Editing an antibody Fv against ribosome-binding factor A

The target is ribosome-binding factor A from Chloroflexota: MARTREISKQRIQEGLHQVLADLLRLELRDERLQFVTITSVALDAALATAEVWVCAPAGKPNLQSKILAALDENSPLLRRELAARVRLRRIPALRFRWDPAPDHAAHMEDLIASLPDAHA

The starting Fv, numbered sequentially along each chain, is: VH: QVQLQQSGPELVKPGASVKISCKASGYDFEDHSINWVKQRPGQGLEWIGRILLFFDDINYSEKFKGKATLTADKSSSTAYMHLSSLTSVDSAVYFCARRDASSDRELAFAYWGQGTSVTVSS VL: DILLTQSPAILSVSPGERVSLSCRASQSVSNVLHWYQQRTNGSPRPLIKYATQSVSGIPSRFSGSGSGTDFTLNINSVESEDIADYFCQQGLSSPTTFGAGTKLELK

In silico complex, binder last:
Amino acid sequence: MARTREISKQRIQEGLHQVLADLLRLELRDERLQFVTITSVALDAALATAEVWVCAPAGKPNLQSKILAALDENSPLLRRELAARVRLRRIPALRFRWDPAPDHAAHMEDLIASLPDAHA
Amino acid sequence: QVQLQQSGPELVKPGASVKISCKASGYDFEDHSINWVKQRPGQGLEWIGRILLFFDDINYSEKFKGKATLTADKSSSTAYMHLSSLTSVDSAVYFCARRDASSDRELAFAYWGQGTSVTVSS
Amino acid sequence: DILLTQSPAILSVSPGERVSLSCRASQSVSNVLHWYQQRTNGSPRPLIKYATQSVSGIPSRFSGSGSGTDFTLNINSVESEDIADYFCQQGLSSPTTFGAGTKLELK
């Protein structure tokens, strides 16, 4: 029972990670989020809350707090789109956390070079 | 209130350059891109490019690479477009524009400058 | 680039008439099509976003319909203040592109 529940939770986390990453790239139009990367998703035991760890290019002062605020502003949309794409009885609340990755500048330059110009 | 105030009309000779300004107010300037759009009579509107200081990111329409150069100054909340090697086809009204809210719902340009007329004449 | 073809190029109307302006895309743009009004010597202003969604503050006589490649802007009862150029814009594919516009004028 405990091992089976752990395997199911890991699968749900992987699914949420993939769908949220796709939503950030394809559905969100908030320019502040265009270079945000989801590094991991962790569900609590009750599947009520998902901690979503993110990173973005290093640089300007207060960038981290502005990105986290923008993610919170978009959380209702993200949860609505998750409900359309994942089969869960209840979509978990999203709590966004900053992941201080060690090489954000190099990663973000590669990511920026690969993005399509879908902006108006 | 979001406002975009552009510099005044320019009358220039072929081969010259011009720099158009777009001063923004009513929002945190680096959080939203400034887009530039060209309008010629009968030609409709053409997107030139955008600058977003949040990531120091600049994108150009392929047609305008080499013609337009976008810059911005956060301290004055002003975006600039430099147009080089002007010819008669560059005679147009140029607008700066900002997308609506930073949220998920808006791709339309909700806020526009008043336009800057550039006339290239011999 | 996605070509947007607007028709008619010029539409002459009397106040109170119902009018429809067409925008046709060279390939599907889903619902990512926006409509703008531009009065003489003015800047464009948005009227309709995402094909059908009214922008706040726009009179209810303006409505949009369509998806994919064929889109329509309707003005239920034209008023004299509606005399302007009307443009469509697609935002699905980069670069964003605009139609050449429809000029709405009085008879």

Nothing here has been measured: every structure and every effect on binding is a computational prediction.

Step 1. Heavy D31→G is a probable impairment of predicted binding. The edit removes an acidic side chain from CDR-H1 and allows the backbone more freedom. Neither version can be placed reliably on the target, so contacts cannot explain the loss. The starting design remains the baseline, the best design so far, on which the next edit is made.

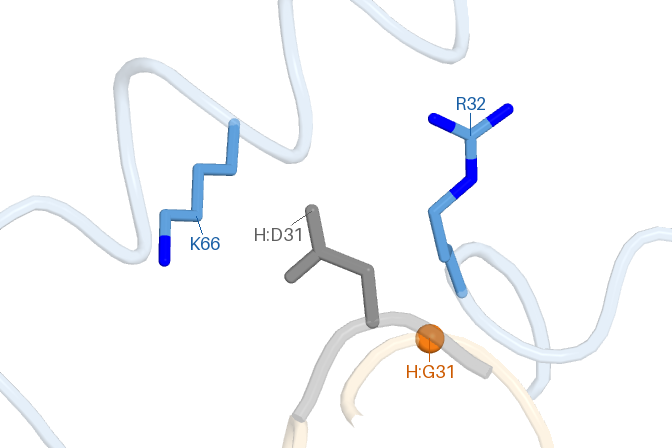
Heavy D31→G with target R32 and K66, the old side chain in gray, the new residue in orange and the target residues in blue. Here and below, any dashes link polar atoms that lie close in one sampled model; the text counts only contacts that most of the models share.

Step 2. Relative to the baseline, heavy F55→L makes the Fv a far better predicted binder. Its placement was uncertain before, but it now settles into a defined pose, with this CDR-H2 leucine against target Q34 and F35. Leucine keeps the position hydrophobic and may fit where the larger, rigid ring cannot. The edit is carried forward.

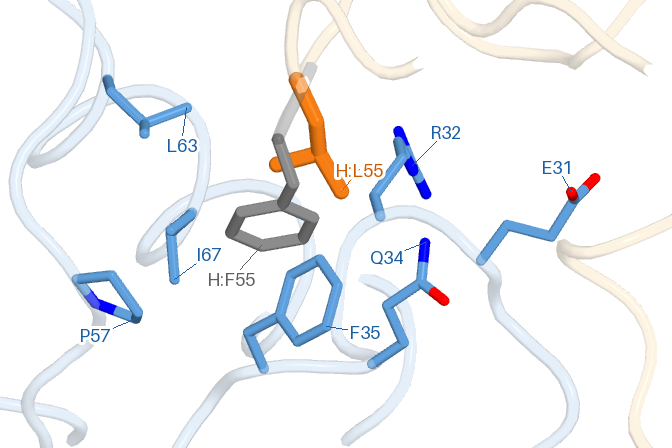
Heavy F55→L with target residues including R32, Q34 and F35.

Step 3. With heavy S33→R, the Fv is expected to bind much less avidly. The serine, in CDR-H1, hydrogen-bonds to target E31, whereas the arginine variant has no dependable pose. Although arginine complements glutamate in charge, it is probably too long for a site suited to a small hydroxyl. Serine stays.

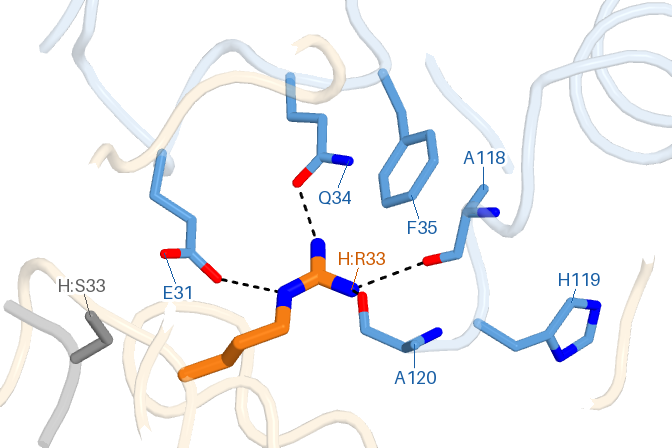
Heavy S33→R with target residues including E31, Q34 and F35.

Step 4. Swapped into the baseline together, heavy L53→F and heavy L107→G boost predicted binding. In CDR-H2, heavy L53 only grazes target K60, while phenylalanine rests against it, plausibly using the lysine's hydrocarbon stem. Heavy position 107, in CDR-H3, makes no lasting target contact in either form. The pose also shifts: heavy E30 gains a hydrogen bond to target N62, and heavy E30 and D31 come to lie against target K66. Neither edit can be credited alone, and both are kept.

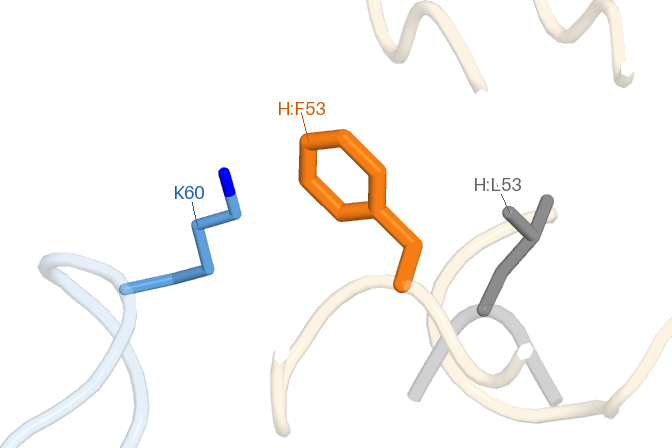
Heavy L53→F with target K60.

Step 5. The Fv carrying heavy R105→I underperforms the baseline in modelled binding. This CDR-H3 arginine hydrogen-bonds to the backbone of target L28 and lies against target R29, with which it also shares a main-chain hydrogen bond. Isoleucine keeps the contacts with target R29 and adds packing against target E31, but loses the bond to target L28. Nearby, heavy S103 loses its backbone bond to target D30, and heavy D104 its salt bridge to target R29. Arginine may therefore help seat the whole loop, and it is retained.

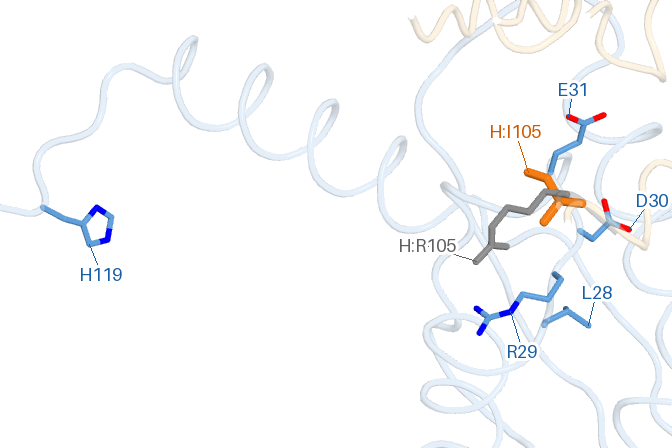
Heavy R105→I with target L28, R29, D30, E31 and H119.

Step 6. Heavy L52→F is a probable improvement in computed binding. Leucine at this CDR-H2 position touches target E31, and the broader ring reaches target R32 as well. Heavy R50 gains a hydrogen bond to target Q34 and heavy R105 now meets target E31, although heavy S33 loses a backbone hydrogen bond to that glutamate. The wider contact seems to outweigh the loss, and the edit joins the baseline.

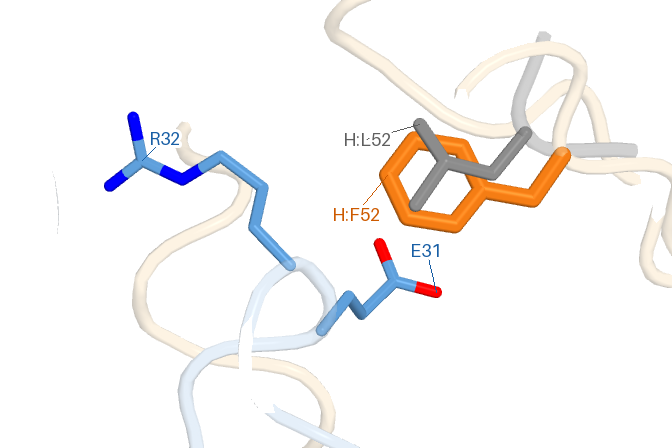
Heavy L52→F with target E31 and R32.

Step 7. Relative to the updated baseline, heavy R105→I makes the Fv a poorer predicted binder. Both side chains now lie against target R29 and E31, but isoleucine again forfeits the bond to the backbone of target L28, and heavy S103 again loses its bond to target D30. A contact gained between heavy L55 and target Q34 does not compensate. The repeated losses suggest that packing cannot replace these hydrogen bonds. The edit is dropped.

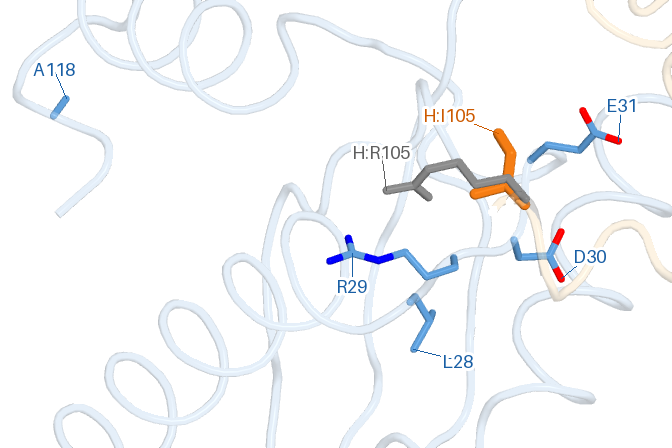
Heavy R105→I with target L28, R29, D30, E31 and A118.

Step 8. With heavy F52→M and light S94→E, the Fv is predicted to bind far less avidly. Beforehand, heavy F52 covers target E31 and R32, and light S94, in CDR-L3, brushes target H119 and A120. Afterward, no reliable pose emerges. Flexible methionine may be a poor substitute for the ring, or the new charge may be unwelcome near the end of the target chain. The effects cannot be separated, and both edits are discarded.

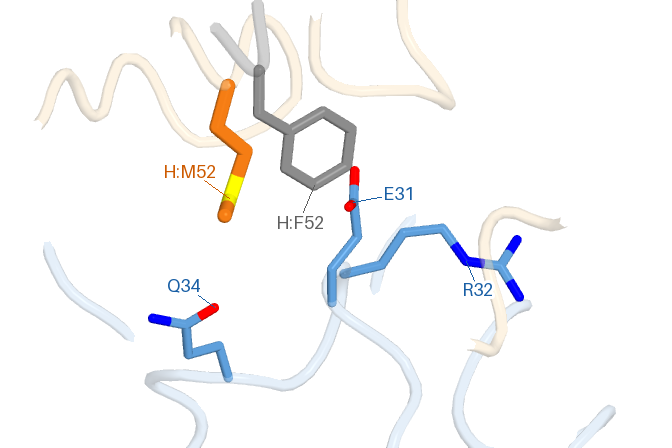
Heavy F52→M with target E31, R32 and Q34.

Step 9. Swapped into the baseline, heavy R50→K leaves predicted binding about the same. Lysine preserves this CDR-H2 position's salt bridge to target E31 but not its hydrogen bond to target Q34, which gains packing from heavy L55. A positive charge appears to be enough here. The baseline keeps arginine.

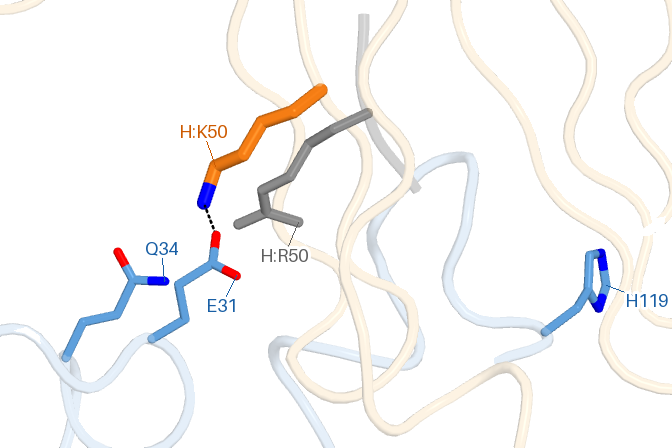
Heavy R50→K with target E31, Q34 and H119.

Step 10. The Fv carrying heavy D104→K falls far below the baseline in modelled binding. The CDR-H3 aspartate forms a salt bridge with target R29, which lysine would be expected to repel. In a shifted pose, lysine instead hydrogen-bonds to the backbone of target L24 and touches target Q34. Heavy D31 gains contact with target R32, and heavy S33 a backbone bond to target E31. However, salt bridges vanish from heavy D28 and D31 to target K66, and from heavy R50 to target E31. The charge reversal apparently unsettles pairings across the site, and it is not kept.

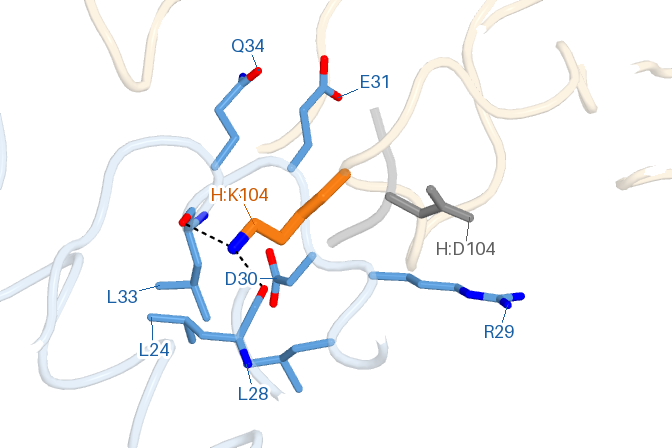
Heavy D104→K with target residues including L24, R29 and Q34, the old binder laid onto the new pose.

Step 11. Heavy E106→P is predicted to be a large impairment. The glutamate, in CDR-H3, lies along target R29 and forms a salt bridge with it, while the proline variant cannot be placed with confidence. Proline removes the charge and restricts the backbone, and either could be responsible. The baseline is unchanged.

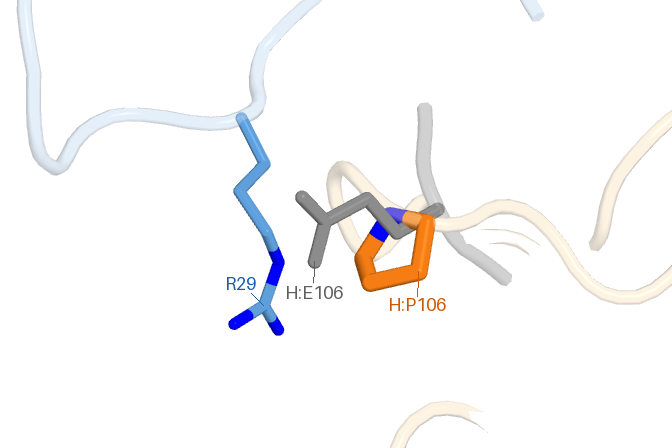
Heavy E106→P with target R29, the variant laid onto the earlier design's pose.

Step 12. Relative to the baseline, light T96→I makes the Fv a roughly equivalent predicted binder. The CDR-L3 threonine only skims target A120, and isoleucine has no persistent target contact, so there is probably little to lose. A salt bridge appears between heavy R99 and target E31 without evident net benefit. Threonine stays.

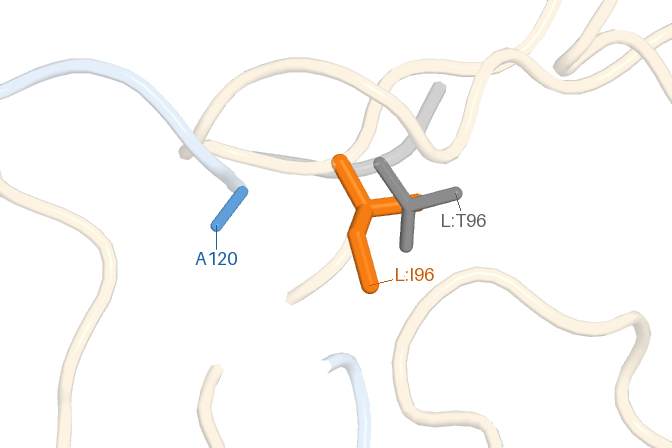
Light T96→I with target A120.

Step 13. With heavy S103→L, the Fv is expected to bind much less avidly. In CDR-H3, the serine's backbone pairs with that of target D30. Leucine's pairs with target E31 instead, and the residue presses against target D30 and R32. Heavy D104 and R105 gain contacts, but heavy S102 loses its backbone bond to target E31 and its packing against target R32, and heavy D28 loses its salt bridge to target K66. The bulkier residue seems to pull the loop out of register, and the edit is set aside.

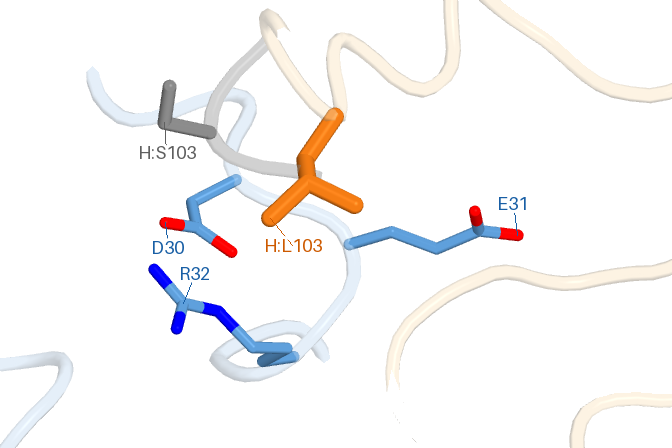
Heavy S103→L with target D30, E31 and R32.

Step 14. Swapped into the baseline, heavy F54→L boosts predicted binding. The CDR-H2 phenylalanine touches target R32, L63, K66 and I67. Leucine keeps only target L63 and K66, but its backbone now hydrogen-bonds to that of target K60. Heavy E30 trades its salt bridge to target K66 for packing against target N62. The smaller side chain may let the loop sit closer. The edit is kept.

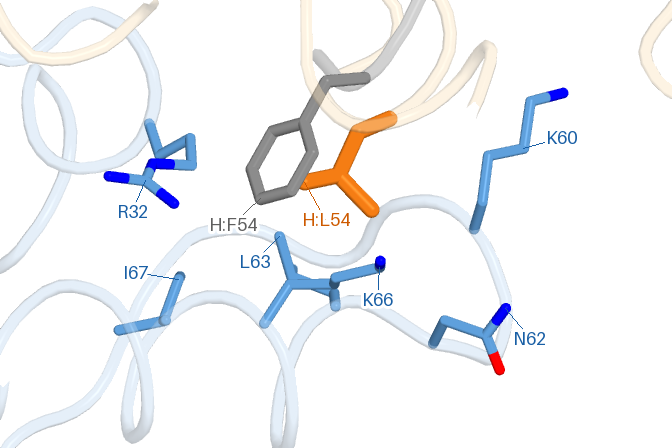
Heavy F54→L with target R32, K60, N62, L63, K66 and I67.

The best design overall carries heavy L52→F, L53→F, F54→L, F55→L and L107→G. It has a confidently modelled interface and is predicted to bind far better than the start.

Its sequence is: VH: QVQLQQSGPELVKPGASVKISCKASGYDFEDHSINWVKQRPGQGLEWIGRIFFLLDDINYSEKFKGKATLTADKSSSTAYMHLSSLTSVDSAVYFCARRDASSDREGAFAYWGQGTSVTVSS VL: DILLTQSPAILSVSPGERVSLSCRASQSVSNVLHWYQQRTNGSPRPLIKYATQSVSGIPSRFSGSGSGTDFTLNINSVESEDIADYFCQQGLSSPTTFGAGTKLELK

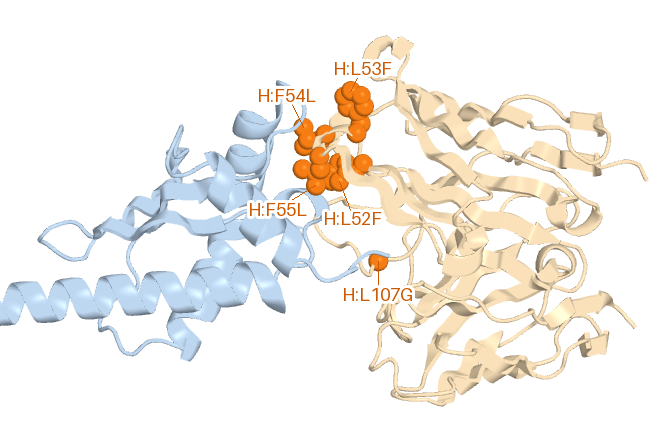
The whole final complex, with the target in pale blue, the binder in pale orange and the side chains that differ from the start as orange spheres.

Against this target, the predictions favor an interface carried by the heavy chain, with hydrophobic CDR-H2 side chains sized to each position. They favor phenylalanine at heavy 52, against target E31 and R32, but leucine over phenylalanine at heavy 54, against target L63 and K66, and at heavy 55, against target F35. Heavy F53, on target K60, is supported only in combination with heavy G107.

Around this patch, the predictions favor acidic residues facing the target's basic ones: heavy D28 and D31 at target K66, heavy D56 at target K60, and heavy D104 and E106 at target R29. CDR-H3 pairs with the backbone of target L28 to E31 through heavy S102, S103 and R105, while the small heavy S33 hydrogen-bonds to target E31. Heavy 50 tolerates lysine, and light 96 isoleucine. The edits to avoid are those that put bulk at heavy 33 or 103, a positive charge at heavy 104, isoleucine at heavy 105, proline at heavy 106 or glycine at heavy 31.